Redesigning a minibinder for an entry exclusion protein

The target is an entry exclusion protein from Zooshikella ganghwensis, or possibly one domain of it.

Target sequence: MSTVVLSGCGNEIPDKNDVKPISWYVEHPEIRKEMIKKCRDNPGEKNPNCTNAIFADYEDYKGPDTEK

Its binding site is mostly helical, and the binder is a 93-residue miniprotein.

Starting design: NLSPSELRKQIKRAERLIKELEKQKRKVKKSGKDPELARKIDKAIRLLRRAYGMPGLEPALYYLEKAIESRGNPSWMAIYLDVAAVAIEKVLN

Predicted structure:
């Protein structure tokens, strides 16, 4: 049961009912990348986190060496 | 700053995007269901035409390509168009 504490610590990928602001995604780049992948893989899902994560990704855009 | 060969590739990439965006604008306008999306597409075209060949345009081109890839989903297309417009405005300003 101790693993429940780790999974509940708030480092999980936000779902559509837990909308994080753009600034949060700027500060959490690994979670941001995972959220954007989830958004790409589920294009019918309406999740405001997708908008915020993509704007944060642009804020941190590092040039042509970024993955597609 | 871009080399001449990189600049040519960027211009070709931008021209391709403008052609596809104009096609999508016509489809969206013809449907009449989403005038806001049509407006976002038109803005992206106008901004890209102004920024042709300028340094720093790579993020805008990337997000415009994502918008085209998402043309079957108006909500996703709109997100990518918004991000691309911000990126181009930053280059122009």
């Amino acid at each position: 049961m101790s693993t429940v504490v780790l999974s509940g610590c708030g480092n999980e990928i936000p779902d559509k009912n837990d909308v994080k602001p753009i600034s949060w995604y700027v500060e959490h780049p690994e979670i941001r990348k995972e959220m954007i992948k989830k958004c790409r893989d589920n294009p019918g899902e309406k999740n405001p986190n997708c908008t915020n994560a993509i704007f944060a990704d642009y804020e941190d855009y590092k040039g042509p060496d970024t993955e597609k | 700053n871009l080399s001449p060969s990189e600049l040519r590739k960027q211009i070709k990439r931008a021209e391709r995007l403008i052609k596809e965006l104009e096609k999508q604008k016509r489809k969206v306008k013809k449907s009449g269901k989403d005038p806001e999306l049509a407006r976002k597409i038109d803005k992206a075209i106008r901004l890209l035409r102004r920024a042709y060949g300028m340094p720093g345009l790579e993020p805008a081109l990337y997000y415009l390509e994502k918008a085209i890839e998402s043309r079957g989903n108006p909500s996703w297309m709109a997100i990518y168009l918004d991000v691309a417009a911000v990126a181009i405005e930053k280059v122009l300003n």

Helix 4 of the binder lies against target I54, F55 and Y58 and reaches target C39, P43 and T51. Helix 3 meets target D57, Y58 and Y61. All structures and binding effects here are computed, and none has been tested experimentally. Each trial mutates the best design so far, called the working design. Residues belong to the binder unless identified as the target's.

1. The variant carrying Y80G, V83M and A87L is predicted to be a weaker binder than the starting design. Originally, Y80 rests on target I54, V83 on target F55 and Y58, and A87 on target Y58. The variant cannot be placed reliably. Glycine may loosen helix 4 while the larger side chains crowd the interface, but these effects cannot be separated.

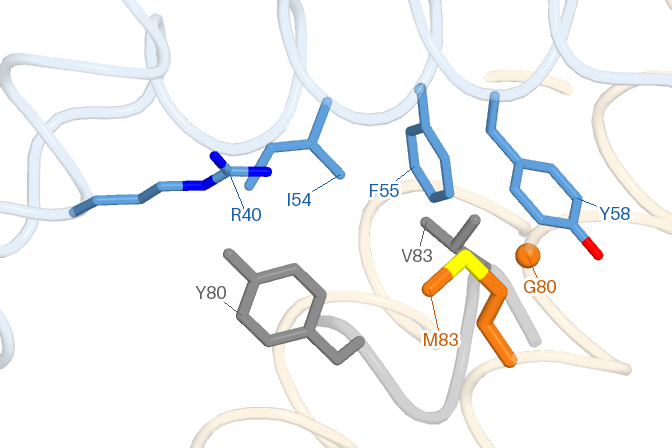
V83M and Y80G near target R40, I54, F55 and Y58, with old side chains gray, new ones orange and target residues blue. Only one of the repeated predictions is pictured each time, with dashes for its possible hydrogen bonds; the description keeps to bonds found in a majority of the models.

2. The prediction for Y62D is essentially no change in binding. Y62 lies against target Y61, whereas aspartate hydrogen-bonds to it, and E58 loses its contact with that ring. The new bond may roughly repay the lost packing. The starting design is retained.

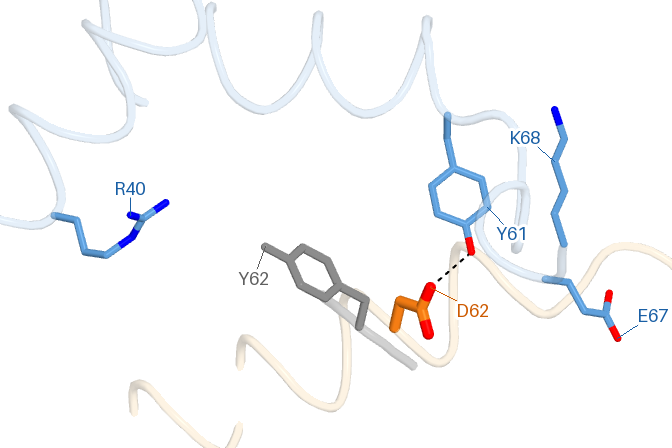
Y62D with target R40, Y61, E67 and K68.

3. Taken on its own, V86M appears to disfavor binding in the model and is dropped. V86, on helix 4, touches target F55, and the variant has no dependable pose. Methionine is also hydrophobic, so its length may be the difficulty.

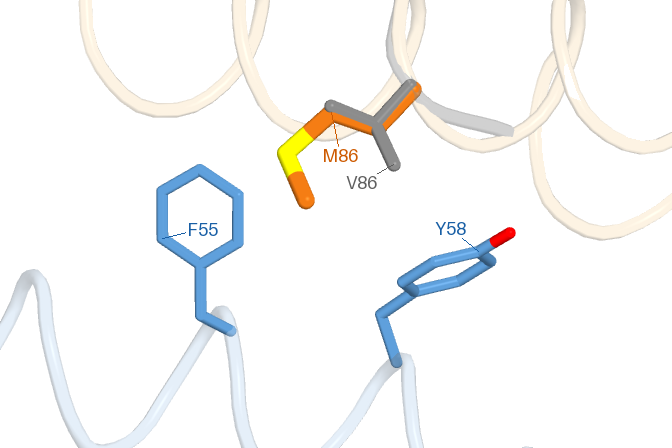
V86M overlaid on the earlier pose, beside target F55 and Y58.

4. For K25E, Y52R and Y62D together, we expect stronger binding, and this variant becomes the working design. D62 again hydrogen-bonds to target Y61 as E58 loses contact. Positions 25 and 52, on helices 1 and 2, make no persistent target contact before or after. Because Y62D alone is neutral, the other mutations probably contribute, although the contacts do not show how.

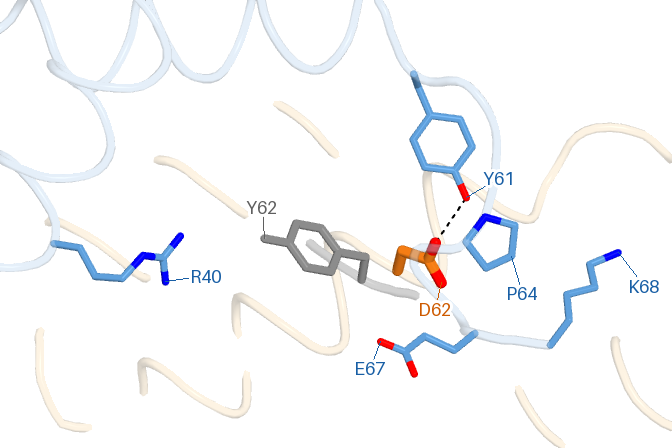
Y62D with target R40, Y61, P64, E67 and K68.

5. The computed outcome for V83A, relative to the working design, is a large loss. Valine sits against target F55 and Y58, and with alanine no reliable complex emerges. A lone methyl group probably fills too little of the space beside these rings. V83 stays.

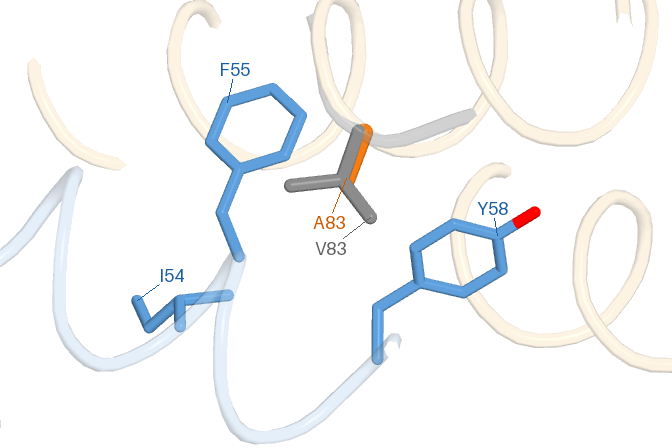
V83A overlaid on the earlier pose, beside target I54, F55 and Y58.

6. Variant E65D behaves in the model much like the working design and is not kept. Neither acid at this helix 3 position steadily touches the target. Neighboring K66 gains a salt bridge with target E67 and a hydrogen bond to the backbone of target P64, without evident benefit.

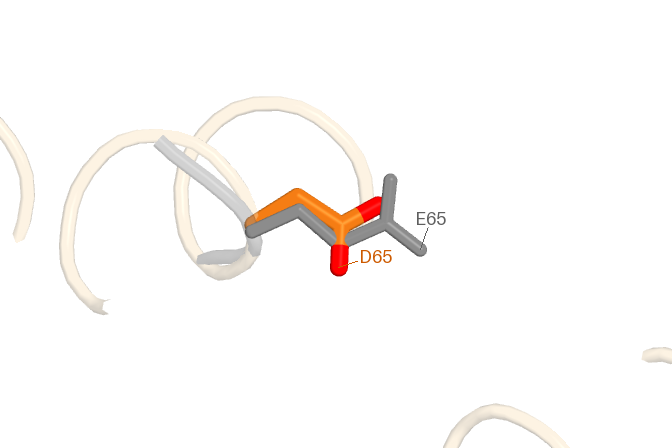
E65D, with no target residue close enough to be drawn.

7. With A87V and K90M, the design is predicted to be a far weaker binder, so both are discarded. On helix 4, A87 fits against target Y58, while K90 only grazes target Y58 and E59. The variant's placement is uncertain. Branched valine may crowd the tyrosine, but removing the lysine's charge could also matter.

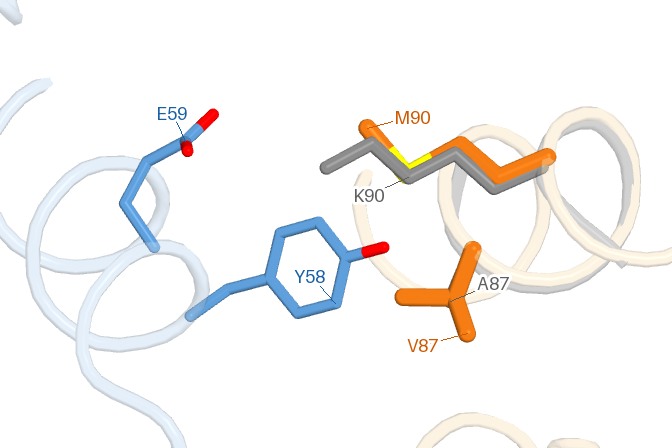
A87V and K90M overlaid on the earlier pose, beside target Y58 and E59.

8. The binding prediction for V83M alone is a large loss, and valine is retained. Its packing against target F55 and Y58 gives way to a poorly defined complex. Since shortening and lengthening both fare badly, position 83 seems to need a close steric fit.

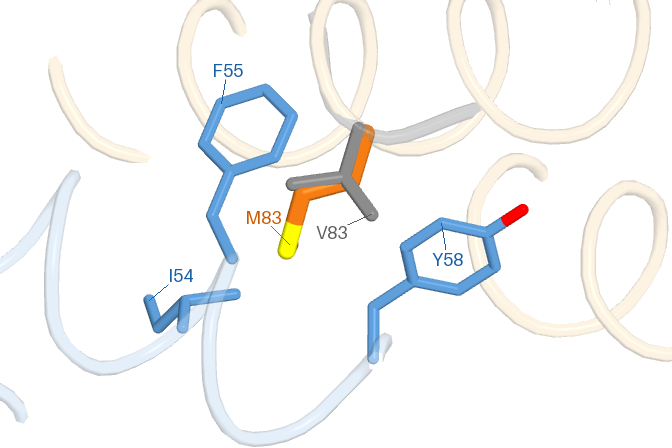
V83M overlaid on the earlier pose, beside target I54, F55 and Y58.

9. Taken together, Y80S and A87M appear to disfavor modeled binding strongly and are set aside. In the working design, Y80 hydrogen-bonds to target R40 and touches target I54, while A87 meets target Y58. No trustworthy pose remains. Serine may be too short to replace tyrosine, methionine too bulky to replace alanine, or both.

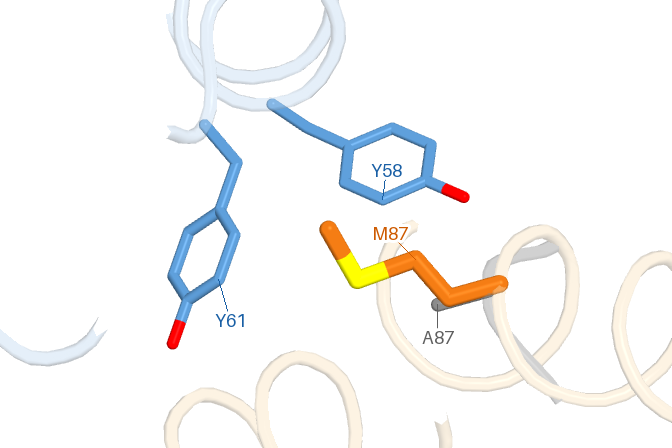
A87M overlaid on the earlier pose, beside target Y58 and Y61.

10. For the variant with D62F and S75N, we expect stronger binding, and both mutations enter the working design. F62 trades the hydrogen bond to target Y61 for ring packing, and E58 now touches and hydrogen-bonds to that tyrosine. K66 also comes near the like-charged target R40. On helix 4, S75 brushes target K46, and N75 adds only glancing contacts with target P43 and E45. Better enclosure of target Y61 is a plausible explanation, although neither mutation is tested alone.

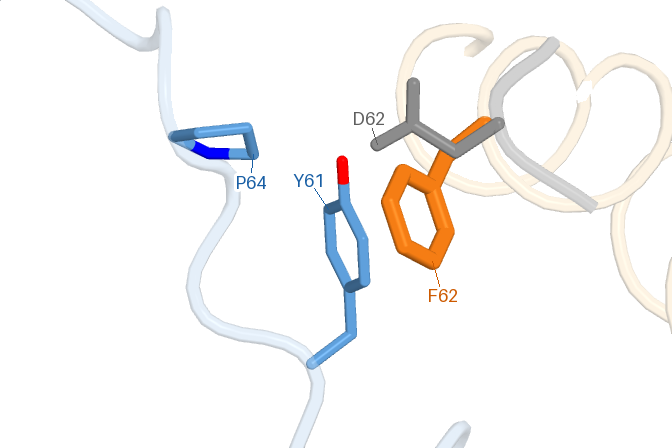
D62F with target Y61 and P64.

11. The computed outcome for L7M, compared with the working design, is a wash, and leucine stays. Both side chains are hydrophobic, and neither makes lasting contact with the target from helix 1.

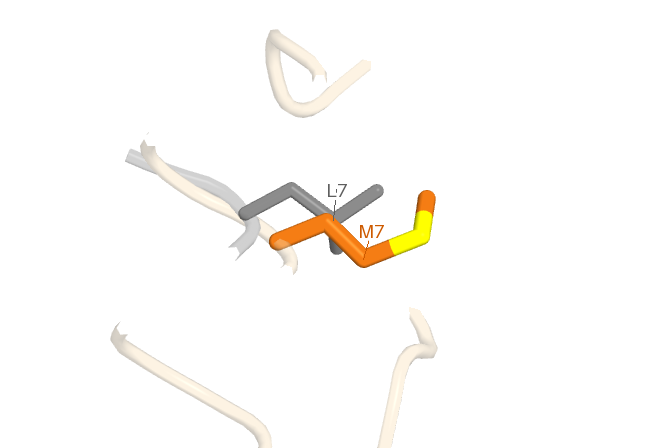
L7M, with no target residue close enough to be drawn.

12. The variant with E6A and V83L behaves in the model as a severely compromised binder and is rejected. E6, on helix 1, has no stable target contact, whereas V83 meets target F55 and Y58. The variant finds no convincing pose. Earlier results at position 83 make leucine the likelier cause, without excluding E6A.

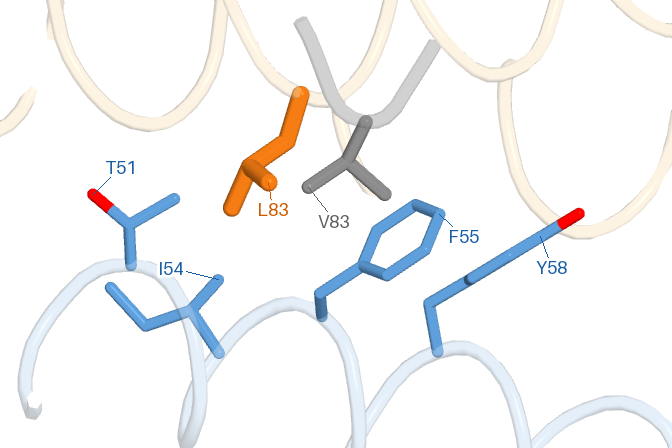
V83L with target T51, I54, F55 and Y58.

13. As a variant of the working design, W76L is predicted to be a far stronger binder and is carried forward. Early in helix 4, tryptophan spans target C39, R40, P43 and I54, whereas leucine touches only target R40. Elsewhere, Y63 gains hydrogen bonds to the side chain and backbone of target D57, V83 reaches target I54, and K66 no longer lies close to target R40. The smaller residue may let both helices settle better and relieve charge repulsion. A side chain with many contacts is therefore not necessarily the best fit.

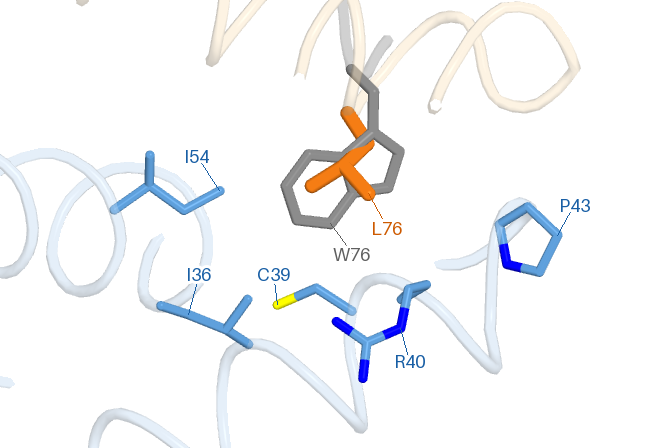
W76L with target I36, C39, R40, P43 and I54.

14. The prediction for Y63H with V86E is a large loss of binding, and neither is kept. Histidine still lies against target Y58 and Y61 but lacks tyrosine's hydrogen bonds to target D57 and the nearby backbone. Glutamate only skims target F55 and Y58, where valine packed against the former. Lost hydrogen bonds and a charge beside aromatic rings could both contribute, despite a new contact between L76 and target I54.

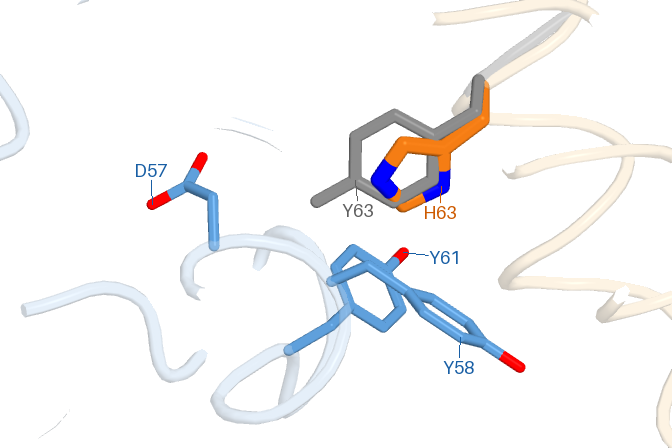
Y63H with target D57, Y58 and Y61.

15. Taken as a pair, I79L and V83I appear to disfavor predicted binding strongly and are dropped. Position 79 still meets target C50, T51 and I54, and position 83 still meets target I54, F55 and Y58. However, D82 and V86 both lose contact with target F55. Even these conservative changes in shape may displace the adjoining part of helix 4.

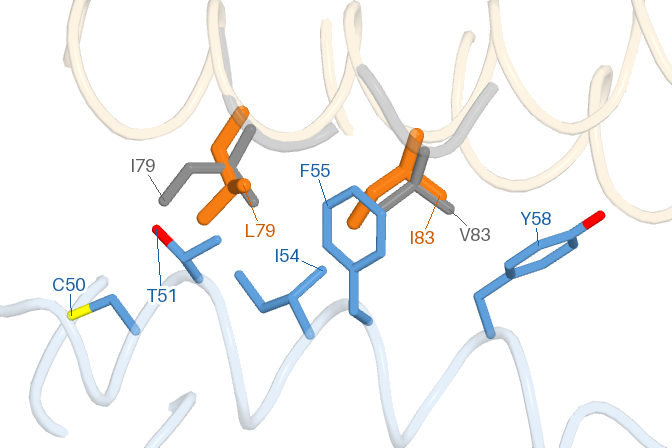
I79L and V83I with target C50, T51, I54, F55 and Y58.

16. For Y63M with Y80H, we expect weaker binding, so the working design stands. Methionine touches target D57 and Y58 but gives up tyrosine's hydrogen bonds and its contact with target Y61. H80 preserves contact with target I54, although V83 loses it and D82 leaves target F55. The missing hydrogen bonds may matter, but the mutations are not separated.

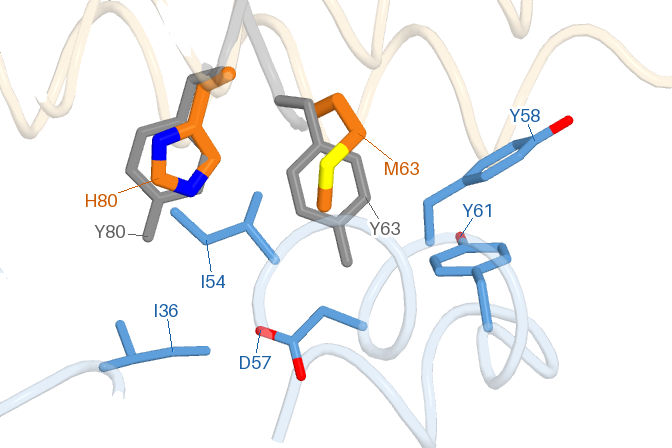
Y63M and Y80H with target I36, I54, D57, Y58 and Y61.

17. The computed binding outcome for D82Y, against the working design, is a loss, and aspartate stays. Both side chains rest on target F55, but in the variant V83 no longer reaches target I54. The added ring may nudge helix 4 out of position.

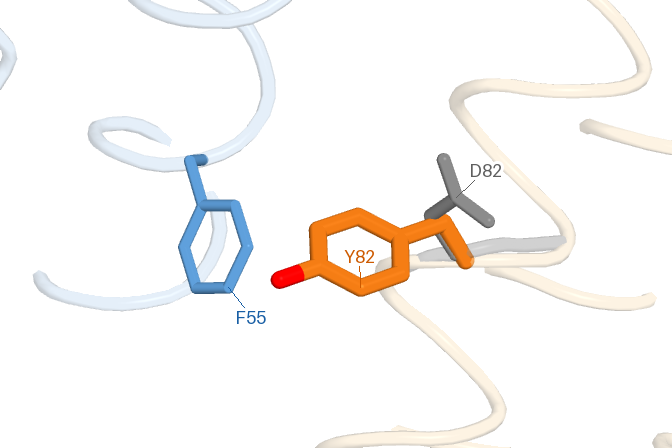
D82Y with target F55.

The best design overall comes from trial 13 and is predicted to bind far better than the starting design. It carries K25E, Y52R, Y62F (by way of aspartate), S75N and W76L.

Final design: NLSPSELRKQIKRAERLIKELEKQERKVKKSGKDPELARKIDKAIRLLRRARGMPGLEPALFYLEKAIESRGNPNLMAIYLDVAAVAIEKVLN

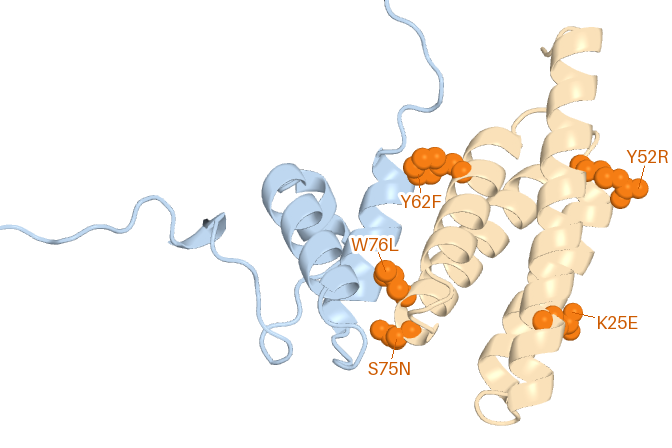
The final complex, with the target pale blue, the binder pale orange and side chains that differ from the start as orange spheres.

The predictions favor a closely fitted hydrophobic face on helix 4 against target I54, F55 and Y58. Its center is V83, where every variant with a smaller or larger residue fares worse. Valine is preferred to methionine at 86, aspartate to tyrosine at 82, and leucine strongly to tryptophan at 76, beside target R40. I79, Y80 and a small A87 are also worth keeping, although that evidence comes only from combined mutations.

On helix 3, the favored arrangement has Y63 hydrogen-bonding to target D57 and the nearby backbone, while E58, P59 and an aromatic F62 surround target Y61. Here too, support for the tyrosine and phenylalanine comes from paired mutations. The models argue against removing the hydrogen bonds of Y63, shrinking V83 or adding bulk along the contact face of helix 4.